The target is a bacterial DUF3630 family protein: MIRFSNPKKEKTASETESLELTEAGSWLSFPPFAEKYVKQIGAKIKRKIEAPYMHLWEIEYEGAVLNFVYDDFPNGISIEPKDKSGQDAVEKLYKLALSQSDPNGL

The starting design is an 87-residue minibinder: MRNLKVNLGEDKEESKEVIRQIIKDAENGISLNQAYQIASKAGKGIVYLRILEELNKDPEFREALKEYKDRLGSSKDAIIEALKELL

Predicted starting complex, target first:
Amino acid sequence: MIRFSNPKKEKTASETESLELTEAGSWLSFPPFAEKYVKQIGAKIKRKIEAPYMHLWEIEYEGAVLNFVYDDFPNGISIEPKDKSGQDAVEKLYKLALSQSDPNGL
Amino acid sequence: MRNLKVNLGEDKEESKEVIRQIIKDAENGISLNQAYQIASKAGKGIVYLRILEELNKDPEFREALKEYKDRLGSSKDAIIEALKELL
């Protein structure tokens, strides 16, 4: 089971909130990590966009399509709503991540 | 005095405009993924991704990025400074 030490929410430029999962990760480690986490939370992978310095995976979680992202700059892994309609799903994922948090997690 | 070899393509000014926007977005706390999504809505997503590919192909750019990251202690500041060398 993947656990995070300090999952947190951050406001985006589009007046939504993203779920910041961890700063532990790399471009190479993201795909196998993301496959495992998507299964853990019961989501489905819809589409993958991969480029140097970033990954953008569209996932479906409880009927909402969200962005599961890796960035090099700033370094981090997050789950973001595409618009305000995904905000409730992100909030639910935040509470799930908190319930599974571990000081020794990612 | 780096010899950067990043291929900006045939429309170098368009590529530099995208690079300037990446810098501006980073200075405002906007991630590469968020900047890509904004660029895509403006019809510039393909150019954006091509630039990332060309940055990664240049070993001198990759070295510049490592040196700035070591010196500045911030990946955001490192990408800003490394990209400025292309302007």

The site spans target strands carrying I49, M54, L56, V69 and D71, and loops carrying P52, Y53 and F73. Binder helix 2 lies against the strands, helix 3 reaches target P52, and binder L32, L65, S75 and I79 gather around target F73. All structures and binding changes here are computed, and none has been confirmed by measurement.

Each variant carries mutations to the template, the best binder so far, which is initially the starting design.

Does E53S+L65F retain less affinity than the template?

Result: Yes, it is predicted to retain far less. In the template, binder E53 rests on target P52, and binder L65 on target Y53 and F73. The variant cannot be placed reliably, so neither mutation can be singled out.

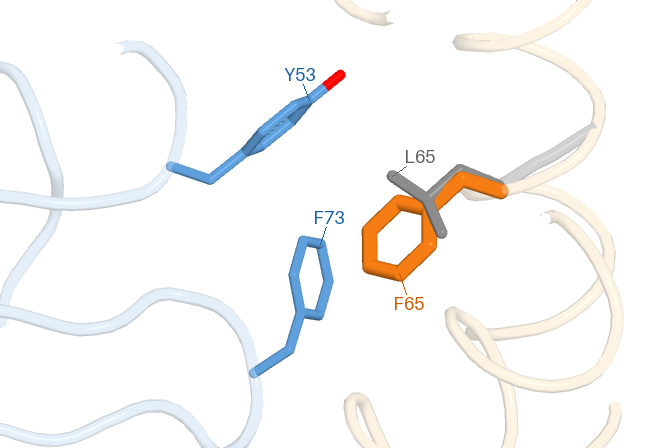
L65F overlaid on the earlier pose near target Y53 and F73, with the old side chain gray, the new one orange and target residues blue. Each close-up shows one of several predicted models, with close polar atoms joined by dashes; the text goes by what most predictions agree on, which may be fewer bonds.

Is E53W+L65I worth synthesizing for tighter binding?

Result: No, it is expected to bind worse. The tryptophan reaches target A51 as well as P52, but the isoleucine in helix 4 loses hold of target Y53 and F73. That loss may outweigh the added packing.

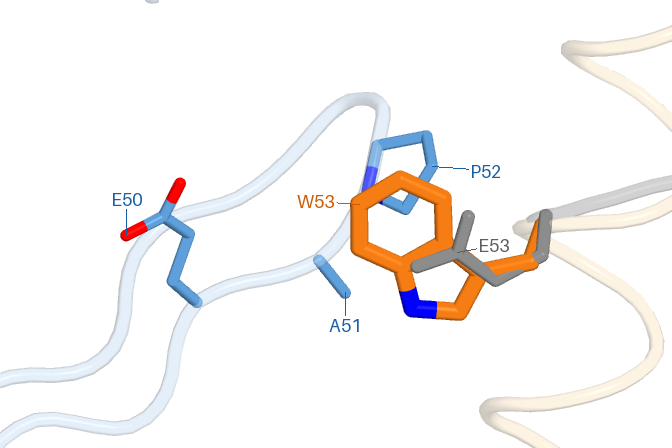
E53W beside target E50, A51 and P52.

Does S75Y affect binding?

Result: It seems to: predicted binding weakens. On helix 5, the tyrosine keeps serine's contact with target F73 and adds target D72, while binder L32 gains a backbone hydrogen bond to that same phenylalanine. These gains do not explain the decline.

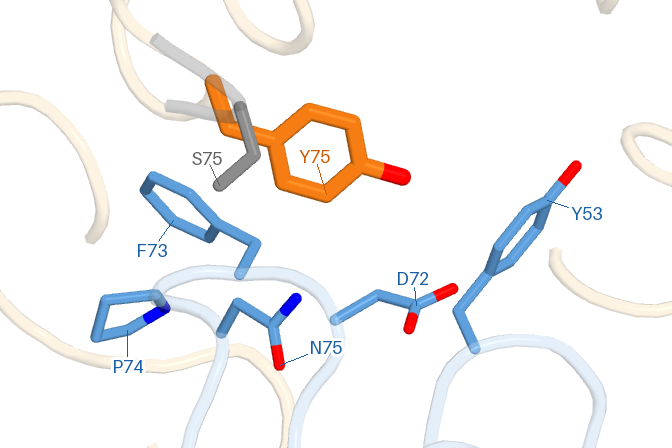
S75Y among target Y53, D72, F73 and P74.

How does L32E+S75V compare with the template in affinity?

Result: It falls far short in the prediction. Both original residues touch target F73, and the variant has no dependable pose. A charge beside that aromatic ring is plausibly costly, though the valine may contribute.

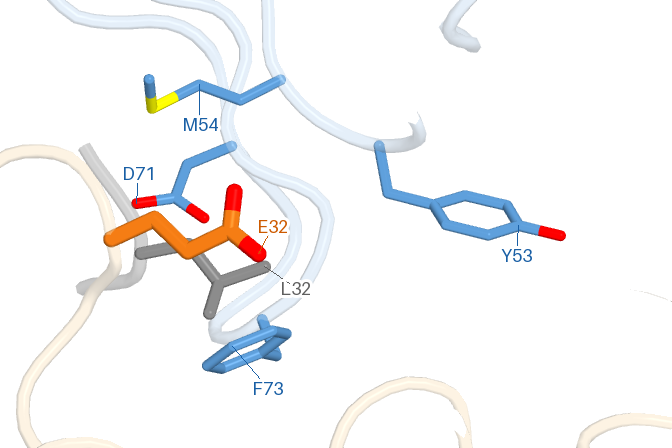
L32E near target Y53, M54, D71 and F73.

Does L32V+Y36F hold less affinity than the template?

Result: Yes, far less is predicted, and its placement is uncertain. Valine shortens a side chain that meets target F73, while phenylalanine removes the hydroxyl from a ring lying on target I49, M54 and L56. Either could unsettle helix 2.

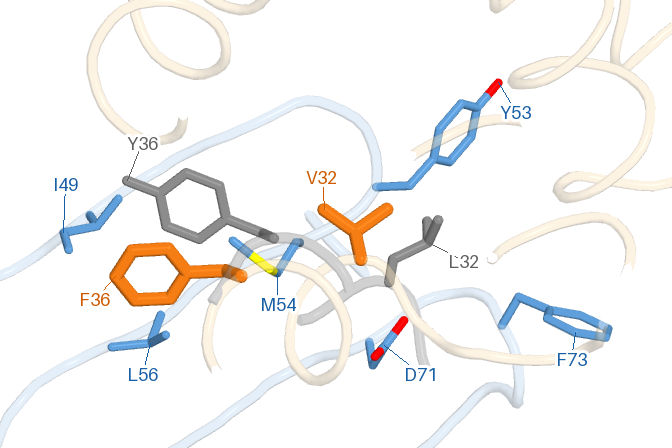
L32V+Y36F with target I49, M54, L56 and F73.

If tighter binding is the goal, is L65F+I79Y worth making?

Result: No, modelled binding is far worse. Binder L65 and I79 both touch target F73 in the template. Two aromatic replacements may crowd it, but there is no trustworthy pose in which to check.

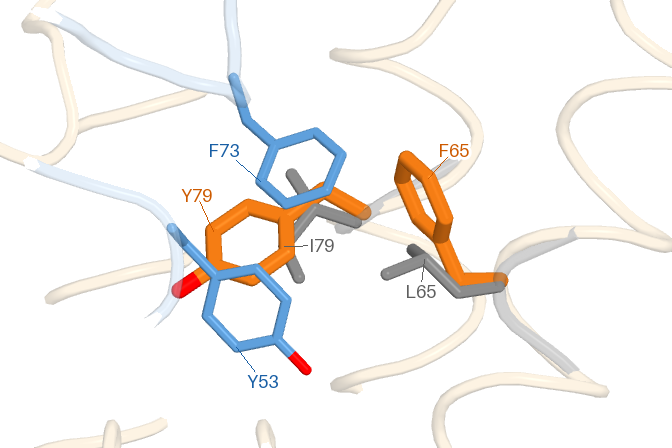
L65F+I79Y overlaid on the earlier pose near target Y53 and F73.

Does L49E change how well the binder holds the target?

Result: It seems to: predicted binding improves greatly. The helix 3 leucine only grazes target A51, whereas glutamate forms a salt bridge with target R47 and lies against target I49. Pairing opposite charges likely explains the gain. This variant becomes the template.

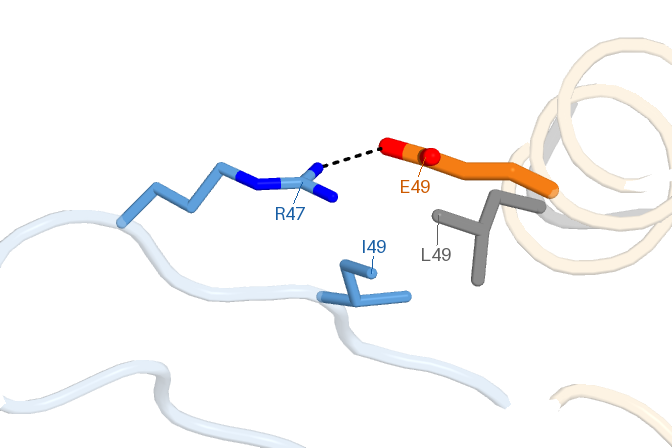
L49E near target R47 and I49, with the old binder overlaid on the new pose.

Where does L65M+K76A stand against the template?

Result: Its computed affinity falls far short. Methionine keeps the leucine's current partners, target P52 and Y53, and alanine still touches target F73. Despite some new contacts, binder L32 loses target F73 and binder N56 loses its hydrogen bond to target E50, so the cost may be indirect.

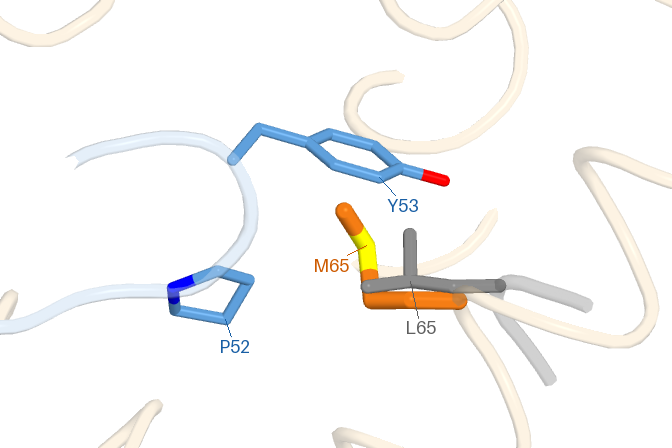
L65M beside target P52 and Y53.

Does I46E retain less affinity than the template?

Result: No, it is predicted to retain about the same. Neither side chain at this helix 3 position makes a lasting target contact, perhaps because binder E49 already occupies target R47. The template stays.

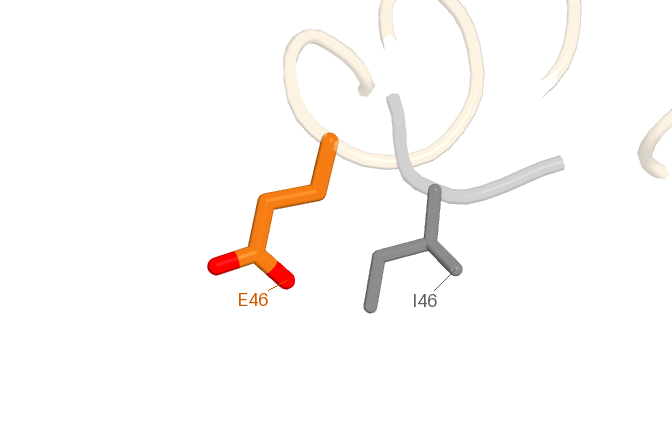
I46E, with no target residue near enough to draw.

Is I46E+E49L worth synthesizing for tighter binding?

Result: Likely yes, as predicted binding improves. Binder position 46, previously idle, takes over the salt bridge to target R47, and the restored leucine keeps the packing against target I49. Since I46E changes little while binder E49 is present, one acid seems sufficient, with leucine better suited to the nonpolar neighbour. Both mutations carry forward.

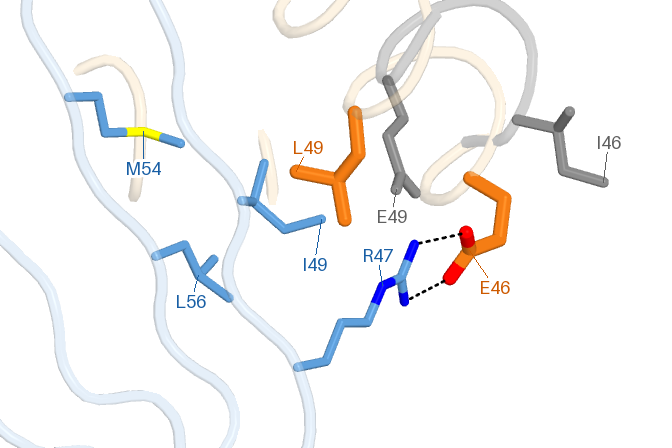
I46E+E49L with target R47, I49, M54 and L56.

Does N56Y+L65M affect binding?

Result: It seems to: modelled binding weakens sharply, and no reliable pose emerges. In the template, binder N56 fits against target E50, A51 and P52, hydrogen bonding to the first, while binder L65 covers target P52 and Y53. Tyrosine may be too bulky, but L65M also appears in an earlier steep decline.

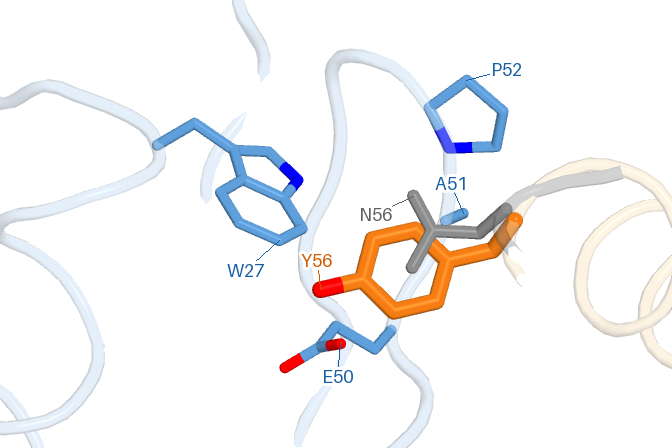
N56Y overlaid on the earlier pose near target W27, E50, A51 and P52.

How does L55P+K76E compare with the template?

Result: Its predicted affinity is far lower. Proline only brushes target P52, where leucine sat against it, while glutamate keeps lysine's contact with target F73. Proline may distort helix 3, though the charge reversal could matter too.

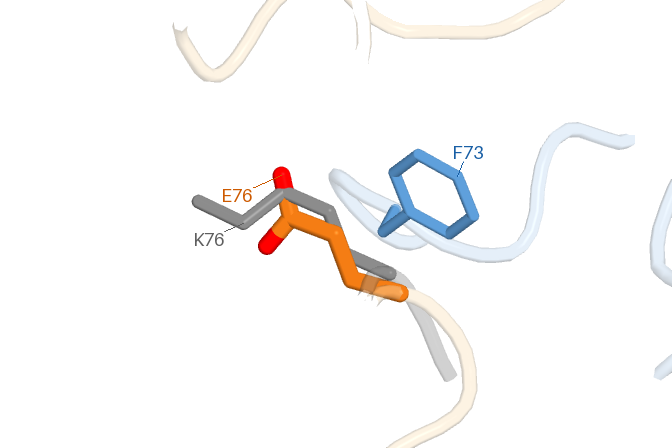
K76E beside target F73.

Does L32A+L52A keep less affinity than the template?

Result: Yes, it is expected to keep less. Binder position 32 retains target Y53 and M54 but loses F73, and binder position 52 retains target A51 but loses P52. The methyl groups seem too short to cover this hydrophobic surface, and new hydrogen bonds elsewhere apparently do not compensate.

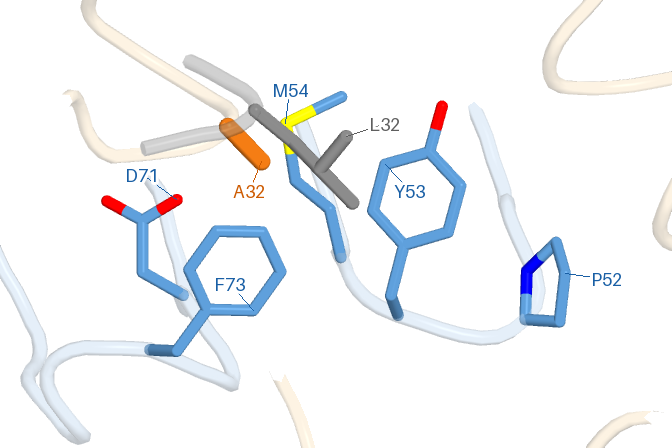
L32A near target Y53, M54 and F73.

Would L52F be worth making for tighter binding?

Result: No, it is predicted to bind worse. Leucine spans target A51 and P52, whereas phenylalanine meets only the first. The larger side chain loses the same contact as alanine, suggesting that shape matters more than bulk.

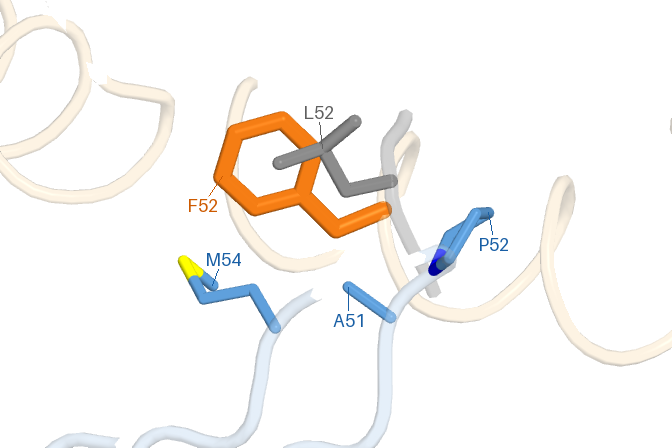
L52F beside target A51, P52 and M54.

Does L52F+L65V alter binding?

Result: It seems to: computed binding weakens greatly. Phenylalanine trades target P52 for M54, valine keeps target P52 and Y53, and binder S75 loses target F73. The drop exceeds that of L52F alone, suggesting an added cost from the shorter valine.

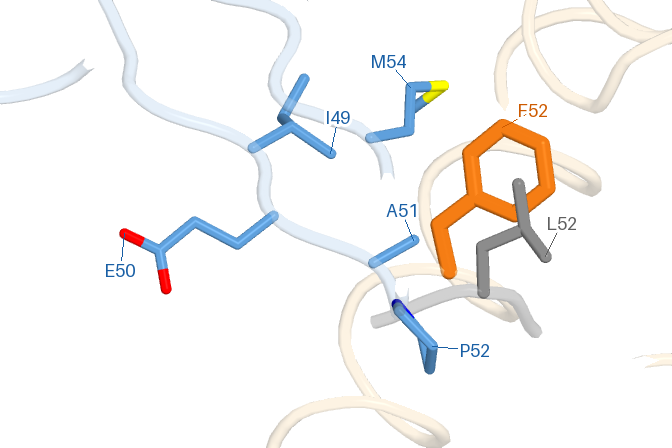
L52F among target I49, A51, P52 and M54.

How does N33S+E53N measure up to the template?

Result: It outperforms the template in predicted affinity. Serine keeps asparagine's contacts with target V69, D71 and E80 and adds a side-chain hydrogen bond to target D71. Binder position 53 exchanges packing on target I49 for a hydrogen bond to the backbone of target E50. Binder Q34 also gains target T12, A13 and E80, although binder L55 and N56 each lose an interaction. The richer polar network may explain the gain, but neither mutation is tested alone. Both join the template.

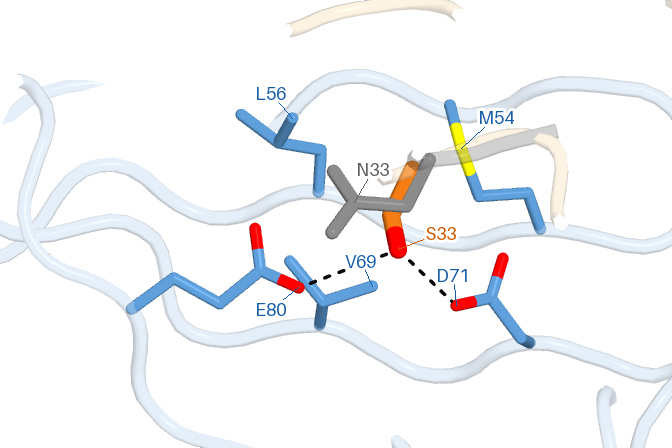
N33S near target V69, D71 and E80.

Does A26F+L32Y retain less affinity than the template?

Result: Yes, less is predicted. Phenylalanine presses on target F73, which alanine hardly reached, and tyrosine adds packing and a hydrogen bond at target P52 to leucine's contacts. However, binder Q34 loses its bond to target E80 and binder L52 loses target A51, so the rings may displace other parts of the interface.

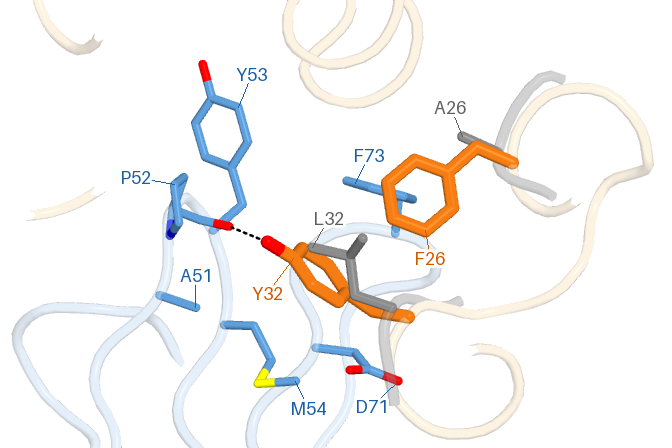
A26F+L32Y with target P52, Y53, M54 and F73.

Is I30P+L49P worth synthesizing for a tighter hold?

Result: No, it is expected to bind far worse, with no dependable placement. Binder I30, in a loop, only skims target F73, while binder L49 rests on target I49. Proline at binder position 49 could disrupt both that packing and helix 3, though the loop mutation may share the blame.

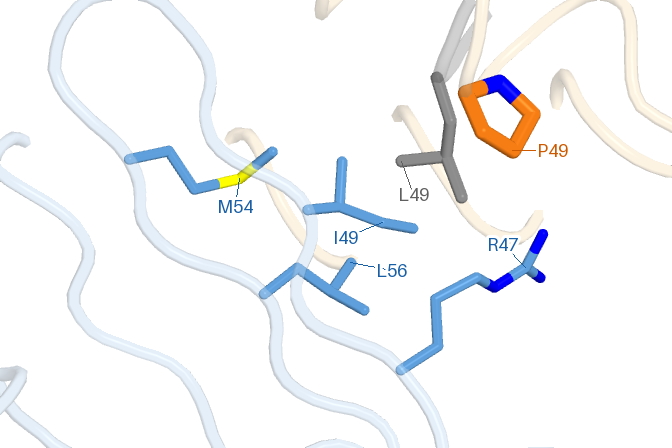
L49P near target R47, I49, M54 and L56.

Does K41G+L52N affect binding?

Result: It seems to: predicted binding weakens greatly. Glycine gives up lysine's hydrogen bond to the backbone of target A13 and its contact with target S14. Asparagine keeps target A51 and bonds to target Y53 but, like the other replacements for binder L52, loses target P52. Either loss could matter.

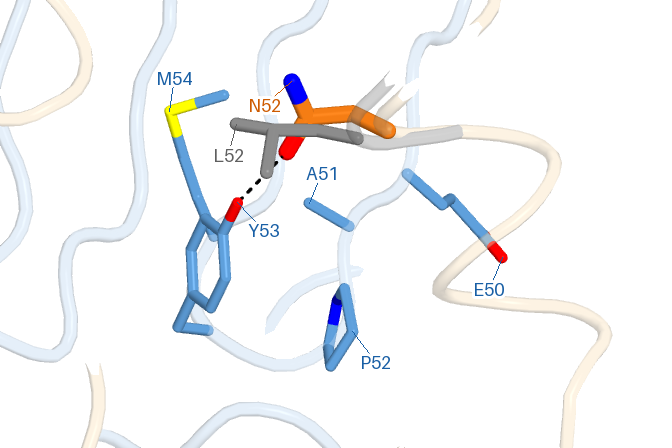
L52N among target A51, P52, Y53 and M54.

The best design overall is I46E+N33S+E53N, with binder position 49 back at leucine, and it is predicted to bind far better than the start.

Its sequence is: MRNLKVNLGEDKEESKEVIRQIIKDAENGISLSQAYQIASKAGKGEVYLRILNELNKDPEFREALKEYKDRLGSSKDAIIEALKELL

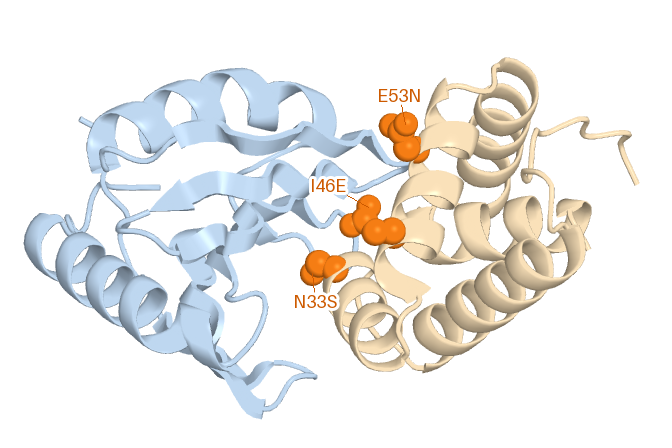
The final complex, with the target pale blue, the binder pale orange and side chains that differ from the start as orange spheres.

What, then, does this target want from a binder? The predictions favor an acid on helix 3 paired with target R47, best supplied by binder E46 while binder L49 covers target I49. Acids at both positions bring no evident gain over binder E49 alone.

They also favor compact hydrogen-bonding side chains, tested together, at binder S33 and N53, facing target D71 and E80 and the backbone of target E50. Binder Q34, Q37 and K41 extend this network toward target A13, S14 and E80, while binder Y36 lies on target L56.

Around target P52, Y53 and F73, the predictions favor leucines at binder positions 32, 52 and 65, supported by a small S75 and by K76 and I79. The evidence is most direct for binder L52 and S75, since the others change only in pairs. The changes to avoid are added aromatic bulk around this patch, shorter or polar replacements for its leucines, and proline in helix 3. Extra contacts alone do not ensure tighter predicted binding.